# Exploring substitutions in a minibinder for a PTS EIIA protein

The target is a PTS EIIA type-2 domain-containing protein from Chromatiales.

Target sequence: MNISEILEPGRVLGNVEARSKKRALEILSELLGHAGEECVANDIFENLVQREKLGCTALGRGVAVPHGRSPGLSGPAAAFVKLHEPVDFDAADGERVDLIFGLLVPEETTENQSAALADVTRLMADATLRGSLREATSSSTLYQLLADAADRLTT

Starting binder sequence: DEEEEEEFDEEDEEDRELFKRIMAEFAKALAAAGGAKASRKEAKKIAKEVLSKNSGMSKKLLAWYAFEMQFKFLKLKFEAEDQ

Predicted structure:
């Protein structure tokens, strides 16, 4: 599965103002809205919050992967946010988060169908990509960087 | 009691605490089996063994378990990677 197939340009946003984890999750939910026929932002936000209550979704190195399960999806959907100022996500390495890759999966997803989570994690493990994302000054550049990197993973 | 169907905060907290305890047991068993060096197949086997030794998770949290053990394993590998 290619991340660029689940990450649309309109769901990649740079220079985002969010001063809390909760606000960042709200923004992600708005970007992920209408990923399926009955995927509405308020329900997505609740799913992301409920997941976060199970444990922190920060990976470290300023990266978080908030994720949720949503009815009405036929496949995974993704959004990416680069924050203007990093926020506290309770990361194990003590680093605040500025790179946020949000992920929705179908409610029926099993462990064998979570390849999207593995692919996002592998993508964000690339330190060169993280550096390039932090240097980028536009949402379109962020999208192109992510799409190009995702294509390299599938080739 | 009207709390049973619409107010799940206290039950949800108990469910979340049970889930966290089971995930901590998974993490401990995974560390003993090689941690970040373990294979995906080994991690899945450990997750099944840990689940089989534990009961009481709601259907809601059981649906999350397989997905979240994978996330926990991926997070461990992310933390261990040379950058």
């Amino acid at each position: 599965m290619n991340i660029s197939e689940i990450l649309e340009p309109g769901r990649v946003l740079g220079n985002v103002e969010a001063r809390s984890k909760k606000r960042a999750l709200e923004i992600l939910s708005e970007l992920l809205g209408h990923a399926g026929e009955e995927c509405v932002a308020n329900d997505i936000f609740e799913n992301l919050v409920q997941r976060e209550k199970l444990g922190c979704t920060a990976l470290g190195r300023g990266v978080a992967v908030p994720h949720g399960r949503s009815p009405g999806l036929s496949g995974p959907a993704a959004a990416f946010v680069k924050l203007h100022e990093p926020v506290d996500f309770d990361a194990a390495d003590g680093e605040r988060v500025d790179l946020i890759f949000g992920l929705l999966v179908p409610e029926e997803t099993t462990e064998n169908q979570s390849a999207a989570l593995a692919d996002v994690t592998r993508l964000m493990a690339d330190a060169t990509l993280r550096g390039s994302l932090r240097e980028a000054t536009s949402s379109s550049t962020l999208y192109q960087l992510l799409a190009d990197a995702a294509d390299r993973l599938t080739t | 009691d009207e709390e049973e169907e619409e107010e799940f905060d206290e039950e949800d907290e108990e469910d979340r605490e049970l889930f966290k305890r089971i995930m901590a047991e998974f993490a401990k068993a995974l560390a003993a089996a090689g941690g970040a060096k373990a294979s995906r197949k080994e991690a899945k086997k450990i997750a099944k063994e840990v689940l089989s030794k534990n009961s009481g998770m709601s259907k809601k949290l059981l649906a999350w378990y397989a997905f979240e053990m994978q996330f926990k394993f991926l997070k461990l590998k992310f933390e261990a990677e040379d950058q």

All structures and outcomes here are computed predictions, untested by experiment.

## Phe71→Leu

How would you characterise the binding outcome of Phe71→Leu, in the binder's third helix?

Result: Predicted binding is greatly impaired. Phe71 lies against target Thr57, Leu59, His67 and Leu117, whereas leucine reaches only Leu117, suggesting that this site needs the broad aromatic ring. The starting design remains the parent sequence, on which the next variant is built.

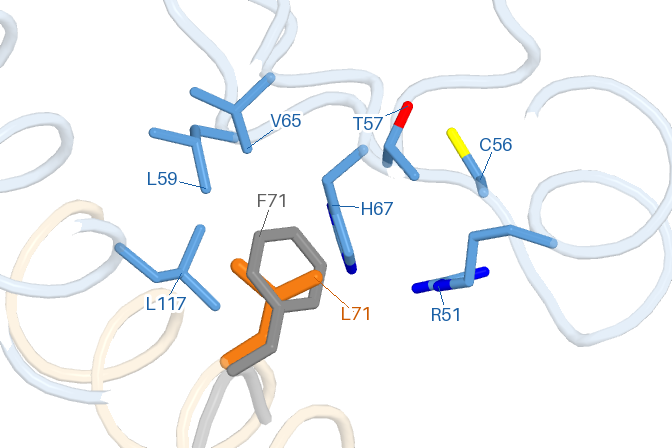
Phe71→Leu, with the old side chain gray, the new one orange and target residues blue, including Thr57, Leu59, His67 and Leu117. Only one of the repeated predictions is pictured each time, with dashes for its possible hydrogen bonds; the text goes by what most predictions agree on, which may be fewer bonds.

## Arg40→Tyr + Lys44→Arg + Phe67→Tyr + Glu68→Asn

What is the expected outcome of these substitutions in the second and third helices?

Result: Binding is probably unchanged, and the parent sequence stays. Binder positions 44 and 68 lose their salt bridges to target Glu111 and Arg51, though Asn68 hydrogen-bonds to Arg51. Tyr67 keeps target Val105 but trades His67, Ser114 and Leu117 for Arg69, while Tyr40 only grazes the target. The new contacts may offset the losses.

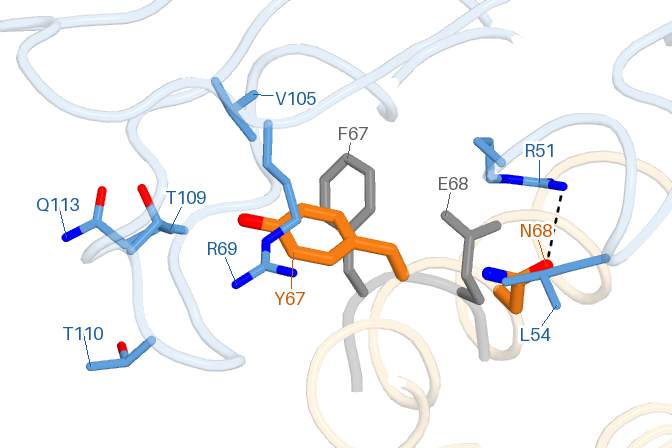
Phe67→Tyr + Glu68→Asn, near target Arg51, Arg69 and Val105.

## Leu74→Tyr

In what direction, if any, would Leu74→Tyr move binding?

Result: Predicted binding stays put. On the third helix, tyrosine keeps leucine's contacts with target Ala118 and Thr121 but loses Leu117. The larger ring seems to offer no advantage and is not kept.

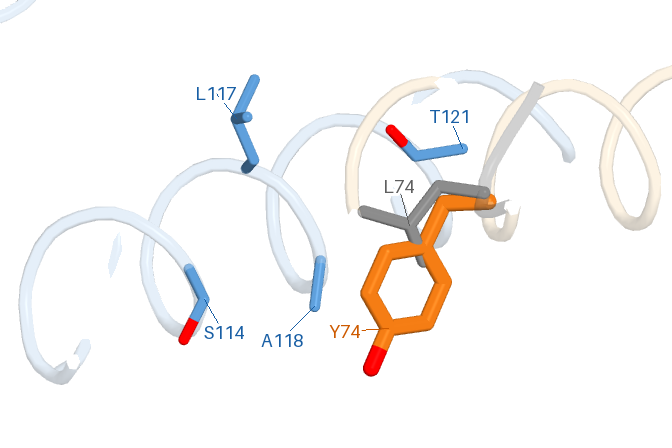
Leu74→Tyr beside target Leu117, Ala118 and Thr121.

## Leu61→Met + Leu74→Ile

Does this third-helix variant lose or gain affinity relative to the parent sequence?

Result: Neither gain nor loss is predicted, and the pair is set aside. Ile74 covers target Leu117, Ala118 and Thr121 as leucine did. Met61 gives up target Leu54, while binder Lys75 gains a hydrogen bond to the backbone of target Cys56.

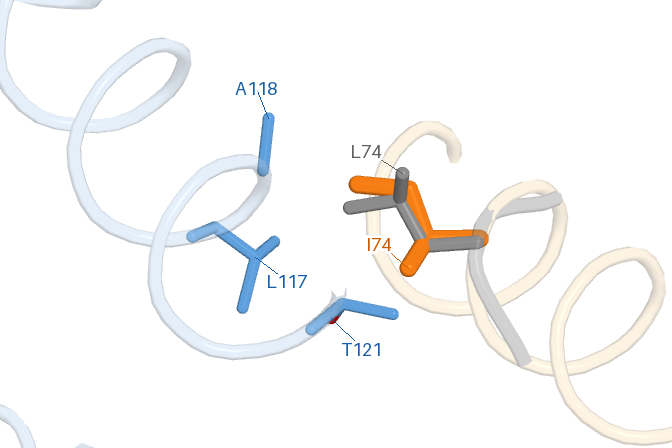
Leu74→Ile with target Leu117, Ala118 and Thr121.

## Glu4→Asp

Is the Glu4→Asp variant predicted to bind more strongly?

Result: No, it appears comparable and is not adopted. Neither acid makes steady target contact from the binder's N-terminal loop. Elsewhere, binder Lys44 loses its salt bridge to target Glu111, apparently at little cost.

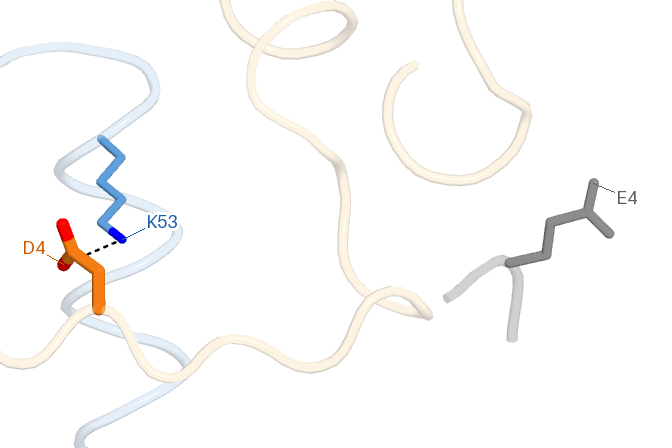
Glu4→Asp and target Lys53, with the old binder laid onto the new pose.

## Arg16→Trp + Lys75→Trp

How would these tryptophans, in the first and third helices, affect the bound state?

Result: The modelled bound state is greatly destabilised, so the parent sequence stands. Arg16 had rested against target Lys53 and Leu54, while Lys75 touched target Leu59 and hydrogen-bonded to the Ala58 backbone. The variant cannot be placed reliably on the target. The bulky rings may not fit, but neither can be blamed individually.

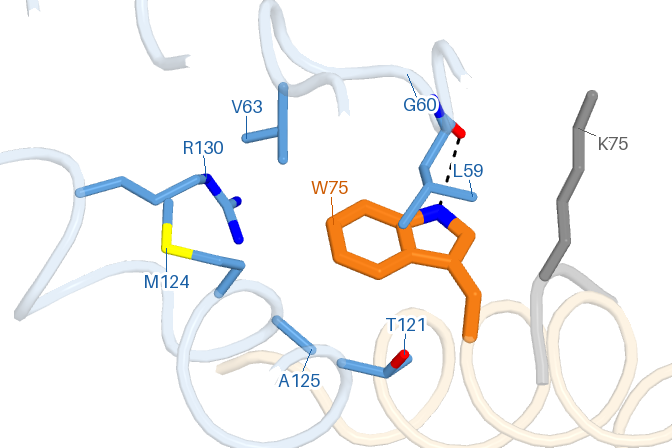
Lys75→Trp, with target residues including Leu59, Val63 and Met124.

## Leu61→Arg + Leu74→Glu + Lys75→Gly + Phe78→His

How would you describe binding after these third-helix substitutions?

Result: Predicted binding is impaired, and the variant is dropped. His78 loses phenylalanine's packing against target Arg61, Val63, Thr121 and Met124. Gly75 loses the hydrogen bond to target Ala58, and binder Arg61 leaves target Leu54. Glu74 gains a salt bridge to target Arg122 and His78 a hydrogen bond to the target's Gly60 backbone, but these seem insufficient compensation.

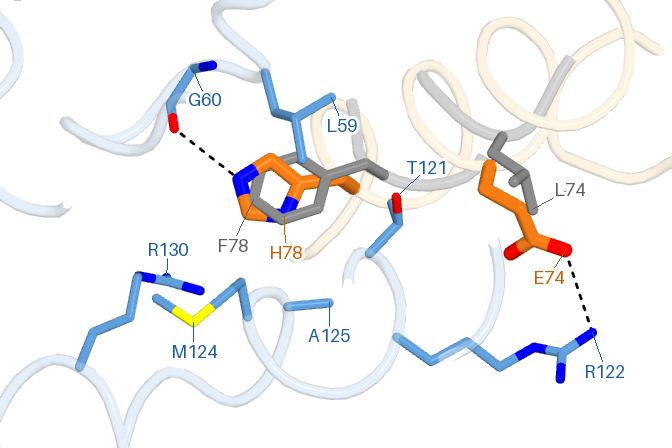
Phe78→His + Leu74→Glu among target Leu59, Gly60, Arg122 and Met124.

## Glu17→Lys

What would you expect from Glu17→Lys, in the first helix?

Result: Binding is expected to improve, and this becomes the parent sequence. Neither residue steadily touches the target, so direct contacts do not explain the gain. Elsewhere, binder Ala63 meets target Thr109, Phe67 meets target Gln113, and Lys75 hydrogen-bonds to the target's Cys56 backbone. The binder's Lys44 salt bridge and Trp64's contact with target Leu54 are lost.

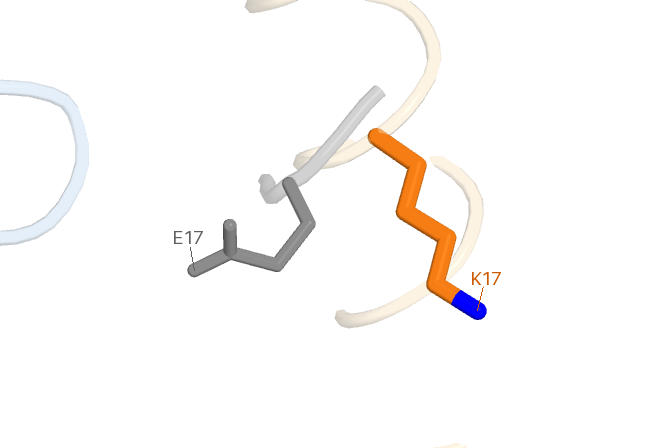
Glu17→Lys, with no target residue close enough to draw.

## Lys75→Arg + Asp82→Asn

Which way, if any, would this third-helix pair move binding?

Result: Predicted binding moves upward, and both substitutions are carried forward. Arg75 preserves lysine's hydrogen bonds to the backbone of target Cys56 and Ala58, a role that suits its guanidinium group. Asn82 trades a salt bridge with target Arg61 for hydrogen bonds to that residue and target Arg130. Binder Arg40 also engages target Ser114 and Ala118. The credit cannot be assigned to either substitution alone.

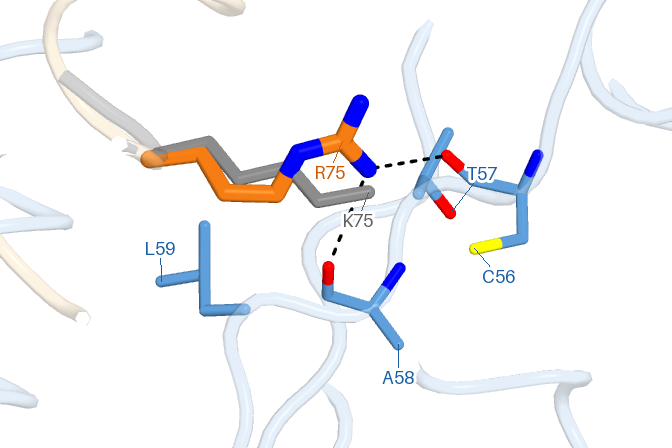
Lys75→Arg beside target Cys56, Thr57, Ala58 and Leu59.

## Arg75→Ile

Does Arg75→Ile gain or lose affinity?

Result: It is predicted to lose affinity, so Arg75 stays. Isoleucine's short, nonpolar side chain cannot hydrogen-bond to target Cys56 or Ala58 and hardly reaches Leu59. This target loop appears to prefer a long hydrogen-bond donor.

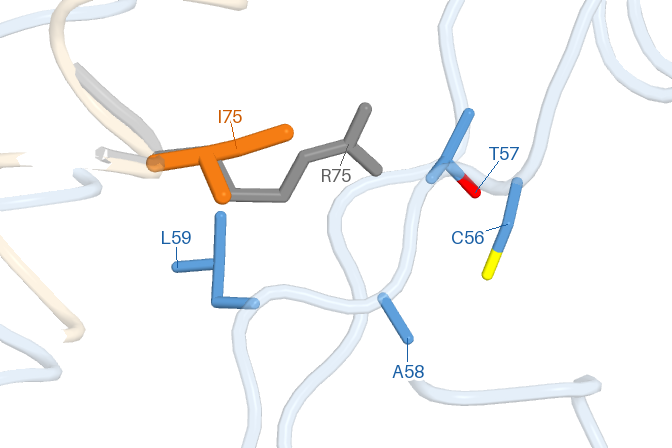
Arg75→Ile alongside the target loop from Cys56 to Leu59.

## Phe78→Tyr

Is Phe78→Tyr predicted to strengthen binding?

Result: No, it appears comparable, and Phe78 is retained. Tyrosine still covers target Leu59, Gly60, Met124 and Ala125. A new hydrogen bond to the Gly60 backbone may balance lost packing against target Arg61, Val63 and Thr121.

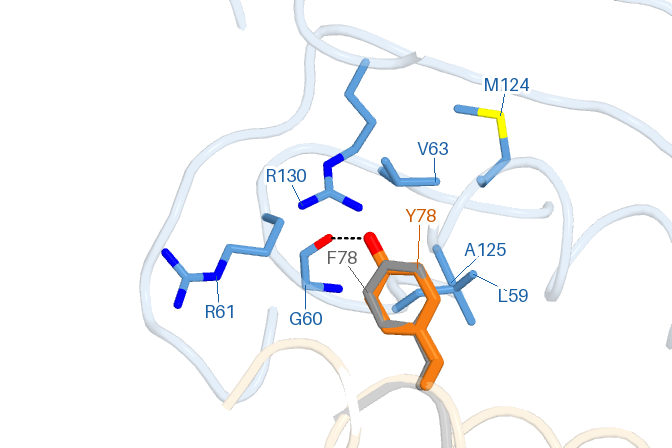
Phe78→Tyr amid target Leu59, Gly60, Met124 and Ala125.

## Glu3→Ile + Phe73→Tyr + Lys77→Arg + Glu79→Arg

How would you characterise the impact of these substitutions on the bound state?

Result: The modelled bound state is stabilised, and all four enter the parent sequence. In the N-terminal loop, where Glu3 had no steady contact, Ile3 nestles against target Lys21, Lys22, Val49, Glu52 and Lys53, plausibly using the charged residues' hydrocarbon stems.

On the third helix, Arg79 replaces a glancing contact with hydrogen bonds to the backbone of target Ala58 and Leu59. Tyr73 and Arg77, like their predecessors, make no lasting contact. Ile3 and Arg79 are thus the likelier contributors, though neither is tested alone.

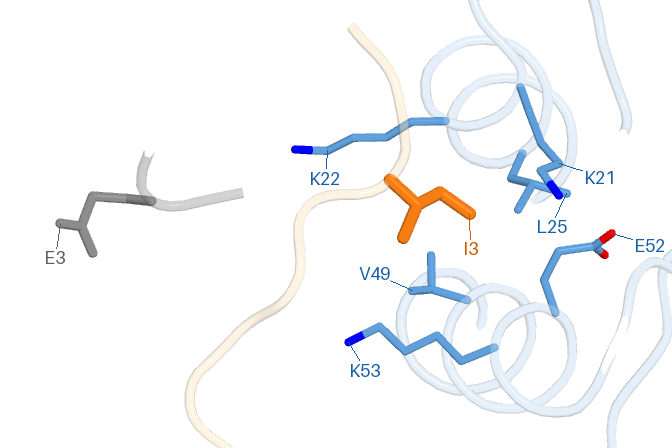
Glu3→Ile near target Lys21, Lys22, Val49, Glu52 and Lys53, with the old binder laid onto the new pose.

## Glu10→Thr

How would you characterise binding with Glu10→Thr, in the first helix?

Result: Predicted binding is unchanged, as is the parent sequence. Neither side chain holds onto the target. Binder Lys44 and Lys60 gain contacts with target Glu111 and Glu108, respectively, without evident benefit.

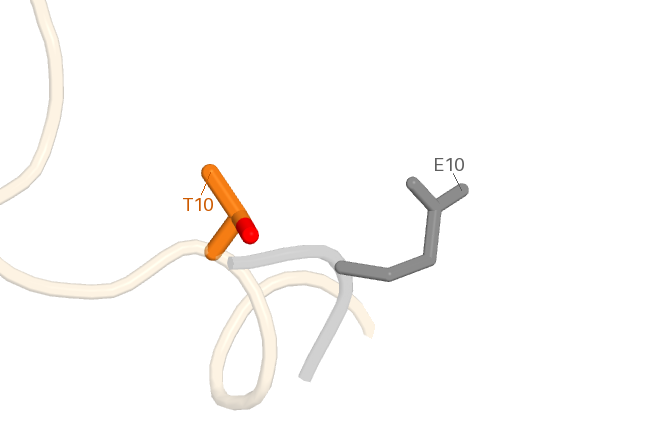
Glu10→Thr, with no target residue near enough to show.

## Lys48→Glu

What is the expected outcome of this charge reversal in the second helix?

Result: Binding is probably unchanged, and Lys48 stays. Position 48 has no steady target contact with either charge. Binder Ile3 loses target Val49 and Arg40 loses a hydrogen bond to target Ser114, seemingly tolerable shifts.

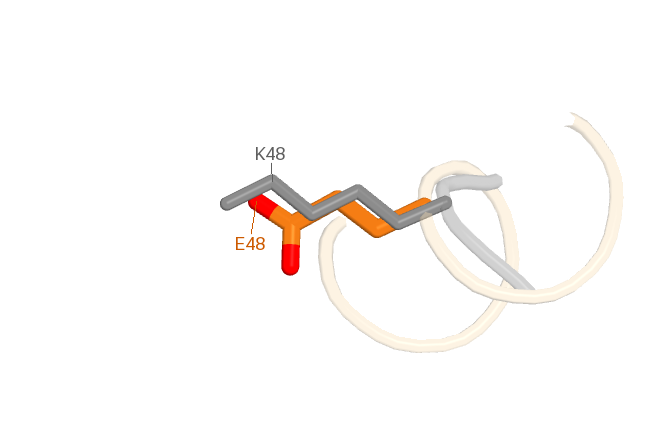
Lys48→Glu, with no target residue within drawing range.

## Arg16→Tyr + Arg75→His

In what direction, if any, would this pair move binding?

Result: Predicted binding moves downward, so both arginines remain. Tyr16 keeps target Leu54 and removes a positive charge near target Lys53. His75, however, hydrogen-bonds to the target backbone at Leu59 instead of Cys56 and Ala58, and binder Arg40 loses its hydrogen bonds to target Ser114. Together with Arg75→Ile, this suggests that reach matters at position 75, although Tyr16 may contribute.

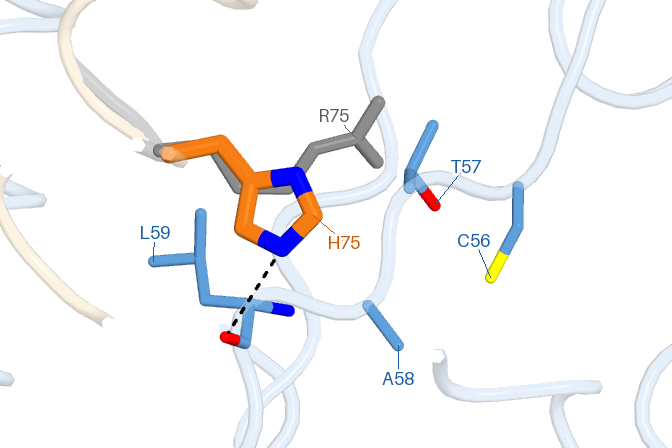
Arg75→His with target Cys56, Thr57, Ala58 and Leu59.

## Glu6→Phe + Glu10→Thr

Does this variant lose or gain affinity relative to the parent sequence?

Result: Neither is predicted, and it is not adopted. In the N-terminal loop, Glu6 only brushed target Lys53, whereas Phe6 lies against target Arg69. Thr10 now hydrogen-bonds to target Gln50 and touches Leu54. Binder Ile3 and Phe8 both lose target Lys53, so the loop may simply exchange one set of contacts for another.

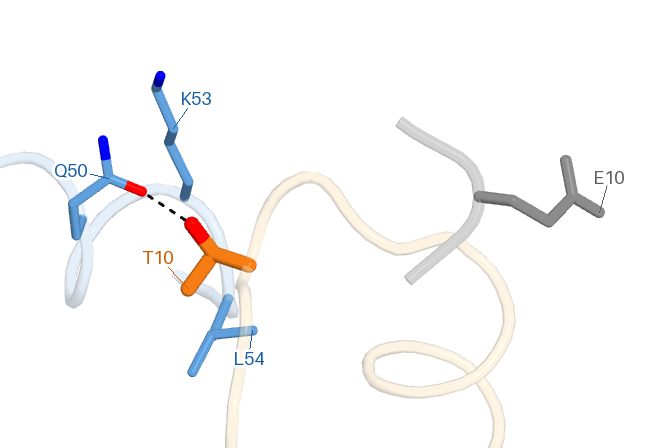
Glu10→Thr near target Gln50, Lys53 and Leu54, with the old binder laid onto the new pose.

## What this target wants from a binder

The best design carries Glu3→Ile + Glu17→Lys + Phe73→Tyr + Lys75→Arg + Lys77→Arg + Glu79→Arg + Asp82→Asn and is predicted to bind far better than the start.

Final sequence: DEIEEEEFDEEDEEDRKLFKRIMAEFAKALAAAGGAKASRKEAKKIAKEVLSKNSGMSKKLLAWYAFEMQFKYLRLRFRAENQ

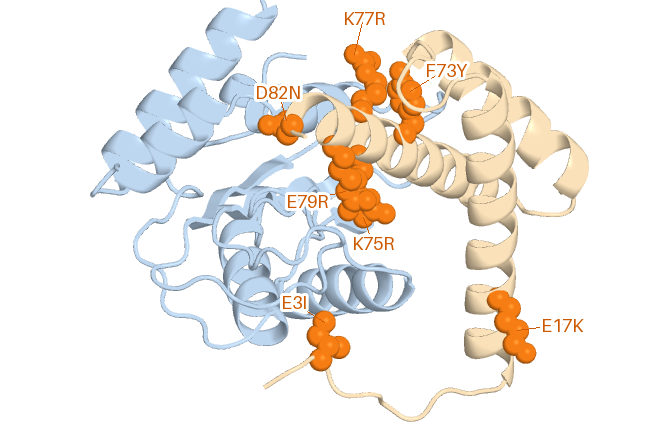
The final complex, with the target pale blue, the binder pale orange and side chains that differ from the start as orange spheres.

The predictions favor an interface carried by the binder's third helix. Phe71 spans target Leu59, His67 and Leu117, while phenylalanine or tyrosine at 78 covers target Leu59, Met124 and Ala125. Binder position 74 accepts leucine, isoleucine or tyrosine. Trp64, Phe67 and Glu68 surround target His67, though positions 67 and 68 tolerate some change.

They also favor long hydrogen-bond donors facing the target backbone from Cys56 to Leu59, as Arg75 and Arg79 provide. Nonpolar Ile3 near target Val49 and polar Asn82 near target Arg130 accompany gains, but only in combination with other substitutions. Lys17 helps without steady contact.

The predictions argue against shrinking Phe71 or putting a short side chain at 75. Less directly, they discourage paired tryptophans at 16 and 75, and trading nonpolar packing around 74 and 78 for polar contacts.